# Mutating a minibinder against an Epilithonimonas pyrophosphokinase

The target is 2-amino-4-hydroxy-6-hydroxymethyldihydropteridine pyrophosphokinase from Epilithonimonas.

Target sequence: MSYNDVILLLGSNINNPENNVKDALLEIEKKVGAIIAKSRVISTKPVEFDSFNIFCNIAIRIKTQFSPFRLLAEIKTIERSMGRLQDSSDLGVYNDRIIDIDIILYNNIRFISRKLVIPHAKNLYERDFAIGIIKQVQ

Starting binder: DEFEKLFDKFFEAAKKKGLSDKFFNKKKDGNPYFYLDGYKPDKKKKPYKPPKEVKEDPELLKLYKEMKEAVKKR

The predicted pose of the binder on its target:
């Protein structure tokens, strides 16, 4: 039985973001794998012209048996099952997700594809809020 | 997506054989990022070039060739 060591970053900024994060963690443990570490939850105020309320982020470390693309598919299923906020305005479809789940690290691999890039360089090396909470679970 | 399924099979086969670090290692040894799906995120990243361990293992070589064919059919 082989487990993979994965770091995920979760984010929500619509409806009740803290509850959205908590619900996603429950789905991850149920469907994907055991959570072996969690960062603190961070909340930030939106920028002045941002139409959303509070941003809420957490980093987690999990053990999962899923290979990389299967893991991505299961994560996308969780995001879809939690739903999308539809905007009645029709300047194109507003498909804001209630939860975003990003794969940051998968084991010691380097991999670039159309749908999956590991390590996730922006969150790992460029975004200060993400760098901090990711370190808490590394 | 047929490439994605084949990649996961290749990944698991390499892992069983103790070769994941050779093919996918993020260490700072200059190894190129692994990509076969026709995506080139920037000009400096080189496409995956199979090491001899892939060419010498019939299972890995078969999966590698199947991944390349799946990309061509997109």
């Amino acid at each position: 039985m082989s487990y993979n060591d994965v770091i995920l970053l979760l984010g929500s900024n619509i409806n009740n973001p803290e509850n959205n994060v908590k619900d996603a963690l429950l789905e991850i443990e149920k469907k994907v794998g055991a959570i072996i570490a969690k960062s603190r939850v961070i909340s930030t105020k939106p920028v002045e012209f941002d139409s959303f309320n509070i941003f809420c982020n957490i980093a987690i470390r999990i053990k999962t048996q899923f290979s990389p693309f299967r893991l991505l598919a299961e994560i996308k299923t969780i995001e879809r099952s939690m739903g999308r906020l539809q905007d009645s305005s029709d300047l194109g479809v507003y498909n804001d997700r209630i939860i975003d789940i990003d794969i940051i690290l998968y084991n010691n691999i380097r991999f670039i594809s159309r749908k999956l890039v590991i390590p996730h360089a922006k969150n790992l090396y460029e975004r200060d809020f993400a760098i901090g909470i990711i370190k808490q679970v590394q | 997506d047929e490439f994605e399924k084949l990649f996961d099979k290749f990944f698991e086969a390499a892992k069983k054989k103790g070769l994941s670090d050779k093919f996918f290692n993020k260490k700072k040894d200059g190894n190129p990022y692994f990509y076969l799906d026709g995506y080139k995120p920037d000009k400096k990243k080189k496409p995956y070039k199979p090491p001899k361990e892939v060419k010498e293992d019939p299972e890995l070589l078969k999966l590698y060739k199947e991944m390349k064919e799946a990309v061509k059919k997109r």

Every structure and effect described here is a computer prediction, with no lab measurement behind it.

## F3→V/D8→L/K15→D

In the binder's first helix, F3 rests on target F69, and K15 hydrogen-bonds to target S2 and N4. D8 sits against target S67 and F69 and hydrogen-bonds to the backbone of F69 and R70.

Predicted binding is much weaker, so the starting binder remains the parent sequence. The mutant cannot be placed reliably on the target. Leucine cannot make aspartate's hydrogen bonds, but any of the three mutations could be responsible.

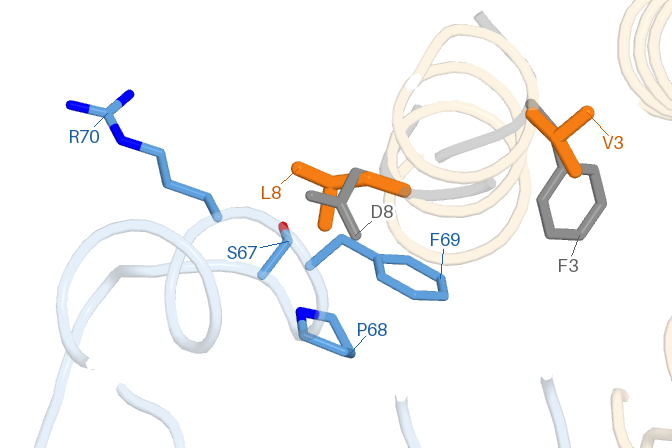
D8→L and F3→V on the parent's pose near target S67 to R70, with old side chains gray, new ones orange and target residues blue. Only one of the repeated predictions is pictured each time, with dashes for its possible hydrogen bonds; only those that persist from model to model count as bonds in the text.

## D8→Q/F34→W

Binder D8 bonds to the target backbone, while loop residue F34 lies on target F111 and pairs backbones with I112.

Predicted affinity falls sharply, and no dependable binding mode emerges. Both replacements are larger, so either might overfill its site.

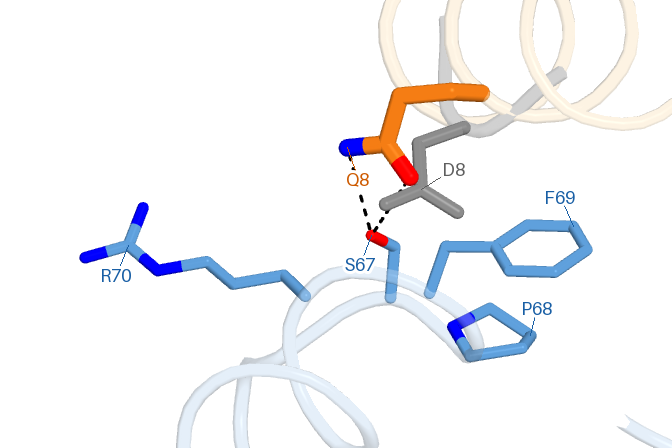
D8→Q beside target S67, P68, F69 and R70.

## R74→K

The binder's last residue leans on target R114, although both are positively charged.

Predicted binding is essentially unchanged, and the parent keeps arginine. Lysine preserves both the contact and the charge, which probably explains the tie.

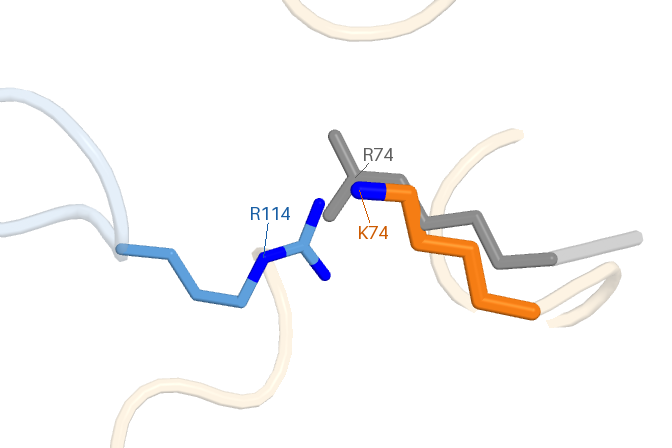
R74→K next to target R114.

## D1→W/E12→H

Binder D1 forms a salt bridge with target R114, and E12, in the first helix, hydrogen-bonds to target S67.

The pair is expected to reduce affinity. W1 touches R114 without a salt bridge, and H12 makes no lasting contact. Binder K15 also loses its bond to target N4, and R74 slips off R114. The loss of polar contacts is a plausible cause.

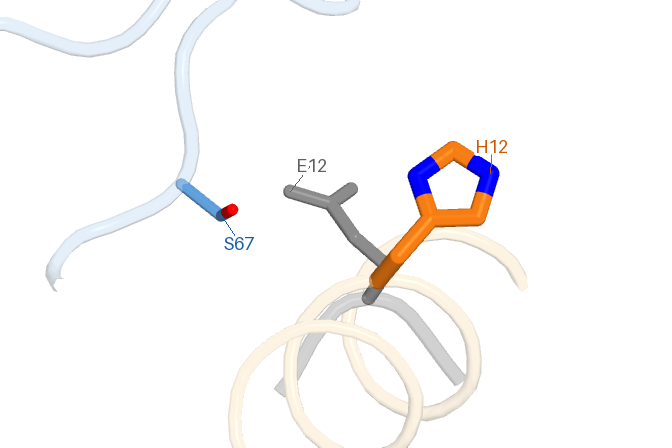
E12→H beside target S67.

## K26→D/D37→Q

In the binder's long loop, K26 grazes target R110, while D37 contacts target S113 and hydrogen-bonds to the backbone of R114.

Predicted affinity holds level, and neither mutation is kept. D26 still grazes R110, and Q37 stays on S113 without the hydrogen bond. Binder F3 also leaves target F69, suggesting that both lost contacts are dispensable.

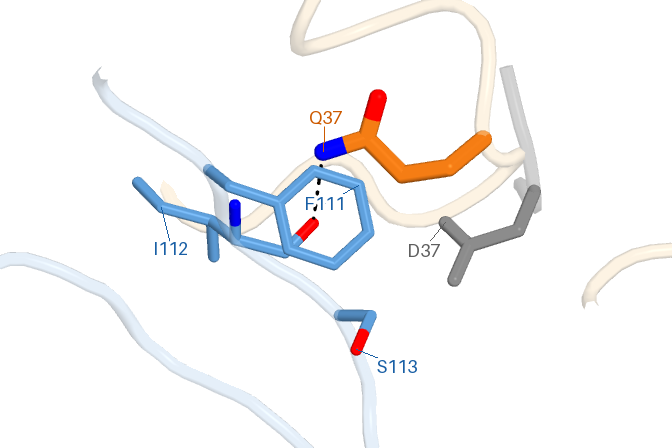
D37→Q near target F111, I112 and S113, with the parent overlaid on the new pose.

## K26→P

Here the loop lysine that brushes target R110 changes alone.

Predicted binding is stronger, and this mutant becomes the parent sequence. Proline has no steady contact of its own, but binder N25 gains a hydrogen bond to the backbone of target N108, and binder Y33 gains one to R110. Proline restricts the backbone, so it may hold the loop in a shape that suits its neighbors.

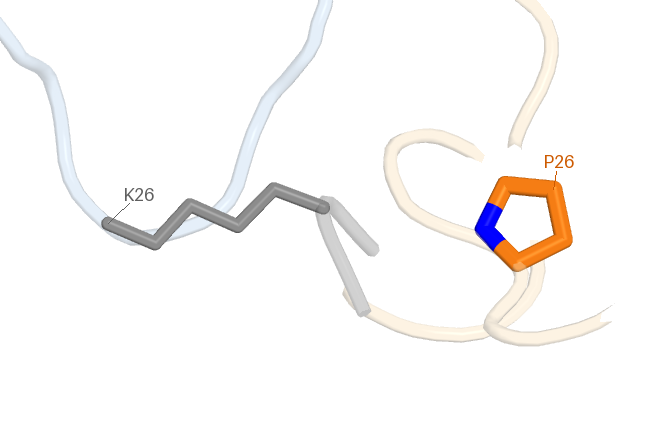
K26→P, with the previous parent overlaid on the new pose.

## E4→F/K15→E

Binder E4 lies against target F69 and forms a salt bridge with target K15's distant namesake residue, lysine K115. The binder's K15 hydrogen-bonds to target S2, N4 and the backbone of Y3.

Predicted binding is greatly reduced. F4 still touches F69 and K115 but cannot pair charges, and E15 disengages. Binder F3, Y33 and R74 lose contacts too. The helix probably depends on at least one of these two polar anchors.

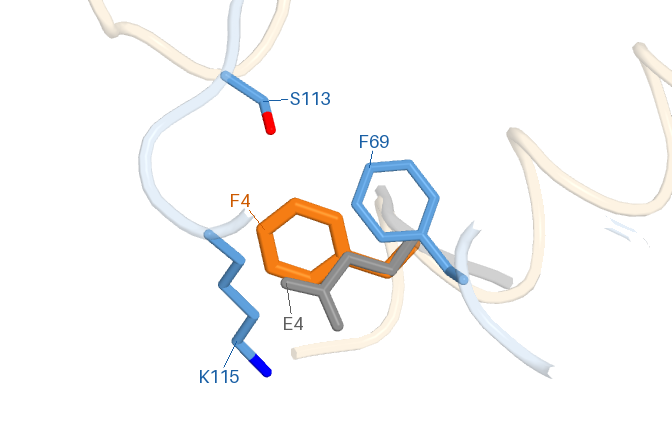
E4→F among target F69, S113 and K115.

## F7→W/P41→K

Binder F7, in the first helix, nestles against target P68, F69 and F111. Loop residue P41 touches target I112.

Predicted binding is about the same, so the parent stands. W7 covers the same hydrophobic patch, which apparently has room for a larger ring. K41 leaves I112, and binder Y33 loses its bond to target R110, at no evident net cost.

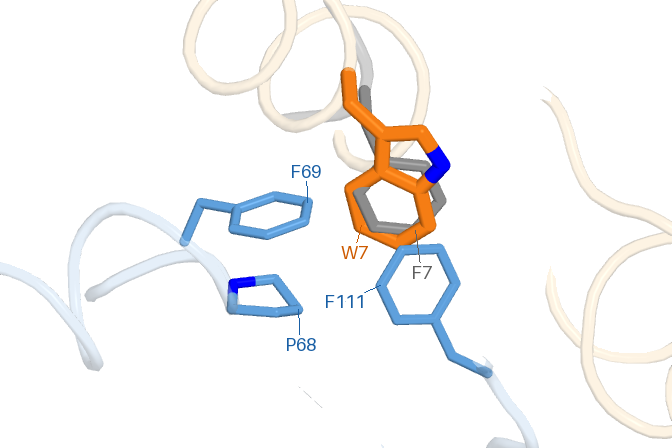
F7→W against target P68, F69 and F111.

## F11→L/R74→Q

From the first helix, F11 spans target S67, P68 and Y106, while the terminal R74 adjoins target R114.

Predicted affinity falls. Q74 trades a like-charge pairing for a hydrogen bond to R114, which looks favorable, but L11 reaches only P68. The missing aromatic ring is the likelier cause, though it is not tested alone.

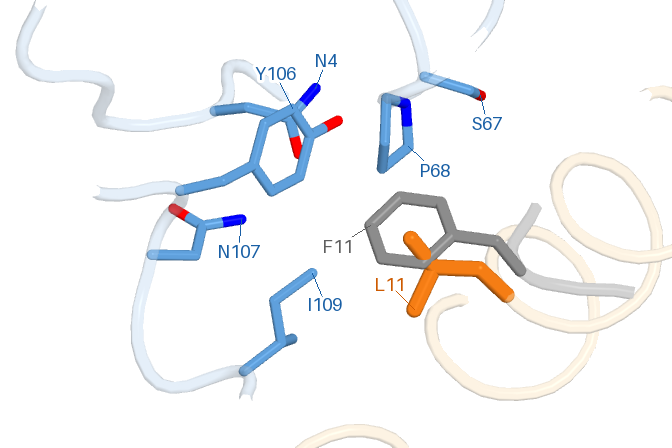
F11→L near target S67, P68, Y106 and I109.

## F7→H/F34→I

Both binder phenylalanines touch target F111. F7 also covers P68 and F69, and F34 pairs backbones with target R110 and I112.

Predicted binding is weaker. H7 loses P68, I34 only skims I112, and binder E4 and Y33 also shed contacts. A smaller polar ring may suit the patch poorly, and branched isoleucine may disturb the backbone pairing.

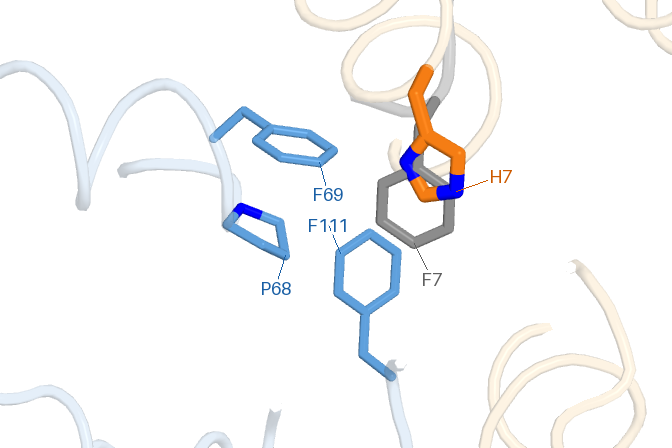
F7→H facing target P68, F69 and F111.

## Y33→I

This binder loop tyrosine lies across target R110, F111 and I112 and hydrogen-bonds to R110.

Predicted affinity hardly moves, and tyrosine stays. I33 just reaches F111, and binder N25 and F34 lose hydrogen bonds. However, binder P26, P32 and L36 settle onto target R110, I112 and S113, respectively, so the loop seems to compensate.

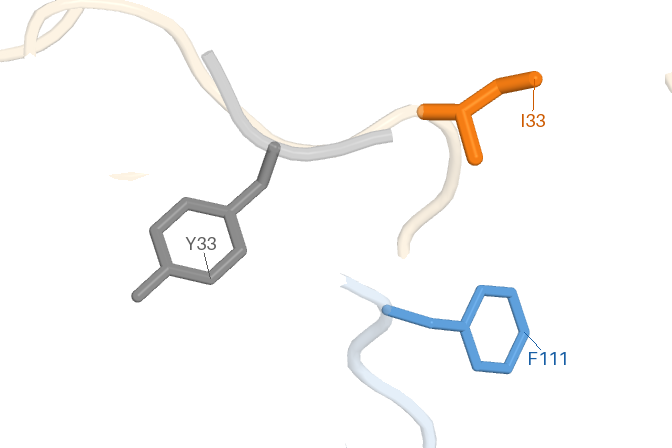
Y33→I near target F111, with the parent overlaid on the new pose.

## D8→Y/F34→Y/K45→D

Binder D8 bonds to the backbone of target F69 and R70, and F34 to that of R110 and I112. Loop residue K45 has no regular partner.

This combination is expected to reduce affinity severely, and it yields no trustworthy complex. Aspartate is well suited to capping the exposed backbone at the start of a helix, as it appears to do on this target. Bulky tyrosine is probably a poor substitute, although the other mutations may contribute.

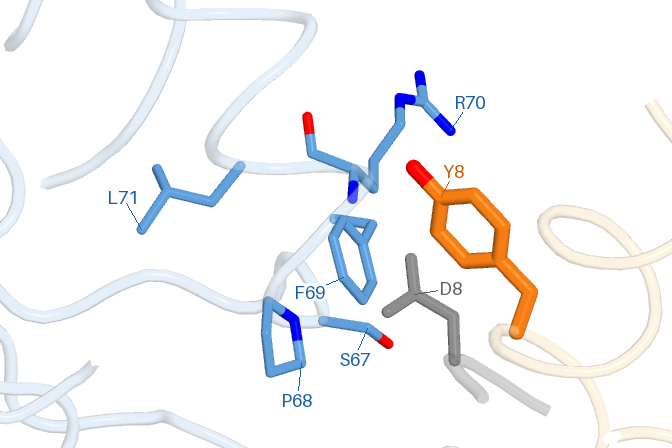
D8→Y on the parent's pose, beside target S67 to L71.

## Y35→N/K45→V

In the binder loop, Y35 rests on target I112, while K45 makes no sustained contact.

Predicted affinity rises, and both mutations join K26→P in the parent sequence. N35 remains on I112, V45 now meets it too, and binder N25 gains contact with target R110. Valine against isoleucine is a sensible hydrophobic match, but the two mutations' effects cannot be separated.

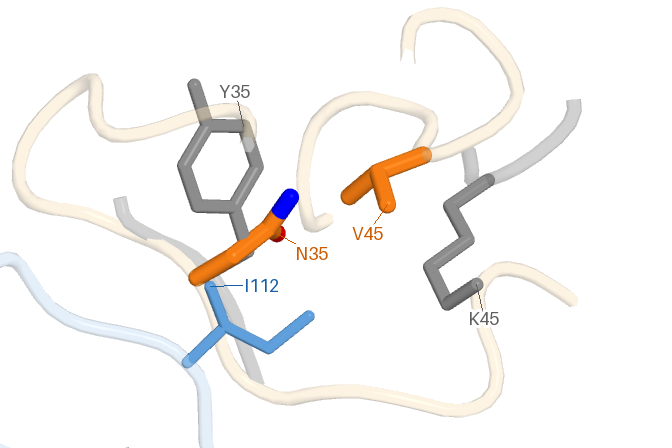
Y35→N and K45→V around target I112.

## Y39→A

Binder loop residue Y39 stretches over target I112, S113 and R114.

Predicted binding is effectively unchanged, and alanine is not adopted. A39 touches only S113. Binder N25 and Y33 lose interactions with target R110, while binder N31 engages it and D21 bonds to target N108. The large ring seems unnecessary, perhaps because the loop can adjust.

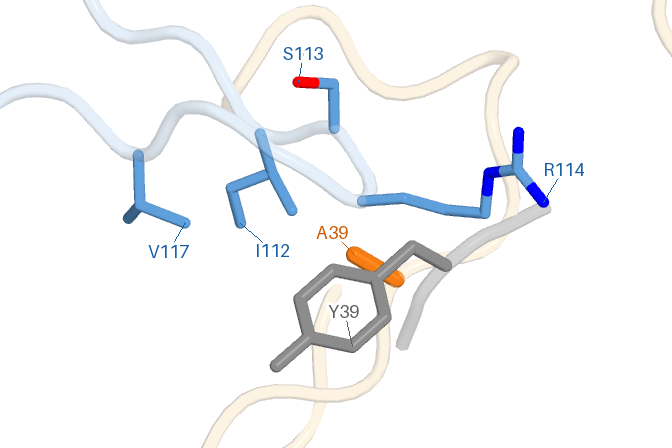
Y39→A near target I112, S113 and R114.

## D8→Y/F11→I/D21→K

Binder D8 caps the target helix at F69 and R70, and F11 covers target S67, P68 and Y106. D21, in the second helix, lightly touches target N108.

Predicted affinity falls steeply, leaving the binder's position too uncertain to read contacts from. Every mutant lacking D8 has behaved this way, which implicates the cap, though each carries other mutations.

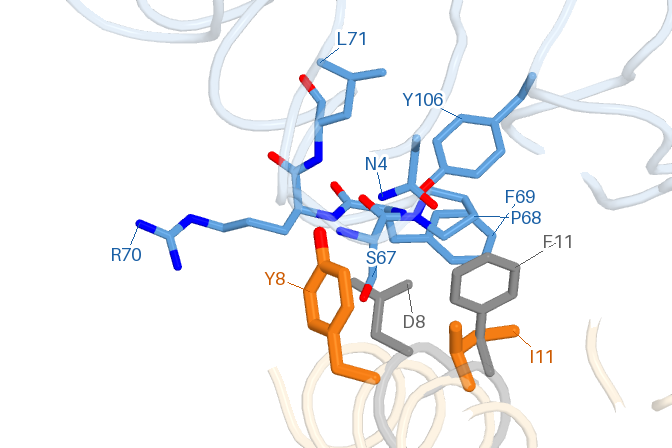
D8→Y and F11→I on the parent's pose, near target S67 to R70 and Y106.

## F7→W/D21→H/F24→I

Binder F7 occupies the target's P68, F69 and F111 patch, and D21 grazes target N108. F24, in the second helix, lies on target I109 and pairs backbones with R110.

Predicted binding is far weaker. W7 keeps its contacts, H21 has no stable partner, and I24 touches I109 without the backbone bond. Since W7 was tolerated earlier, suspicion falls on position 24 or 21.

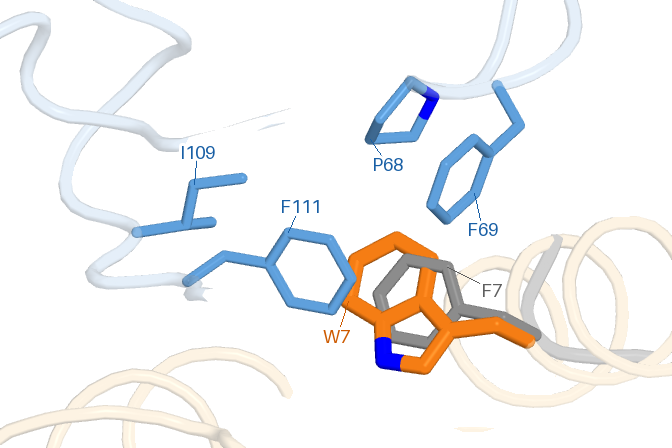
F7→W among target P68, F69, I109 and F111.

## F3→Y/S20→V/Y39→E

Binder F3 contacts target F69, S20 in the second helix brushes target I109, and Y39 covers target I112 to R114.

Predicted binding is improved, and all three mutations are kept. Y3 leaves F69, while V20 and E39 only skim I109 and I112. Binder F11 shifts from target S67 to I109, D21 bonds to N108, and P26 meets R110, as N25 loses contacts. These exchanges do not clearly explain the gain.

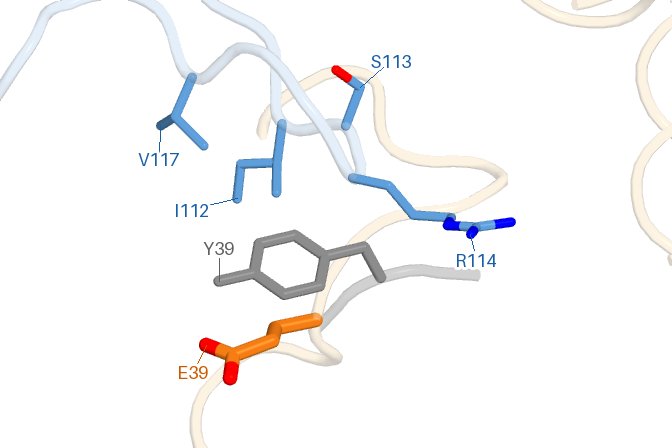
Y39→E near target I112, S113 and R114.

## F3→Y/S20→V/K26→P/Y35→N/Y39→E/K45→V together

That last mutant is the best overall, with much stronger predicted binding than the start and a confidently modelled interface.

Final sequence: DEYEKLFDKFFEAAKKKGLVDKFFNPKKDGNPYFNLDGEKPDKKVKPYKPPKEVKEDPELLKLYKEMKEAVKKR

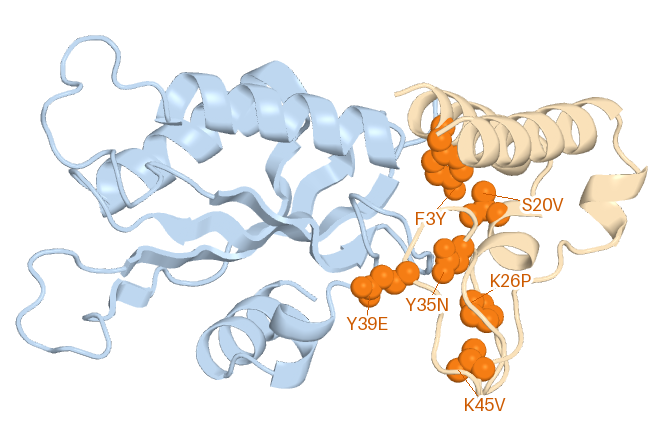
The final complex, with the target pale blue, the binder pale orange and mutated side chains as orange spheres.

## What this target wants

The predictions favor a binder helix with large aromatics at positions 7 and 11, covering target P68, F69, Y106 and F111. Polar anchors surround them: D8 on the backbone of target F69 and R70, E4 with target K115, E12 with target S67, and K15 with target S2 and N4. They also favor keeping binder F24 and F34, which combine hydrophobic packing with backbone bonds along the target strand from I109 to I112.

The room for improvement seems to lie around this core. Proline at binder position 26 is expected to enhance affinity by itself, and positions 33 and 39 accept smaller side chains. Avoid replacing D8, stripping the helix of its polar anchors, or swapping the core phenylalanines for smaller residues, bearing in mind that these warnings come from mutants with several changes at once.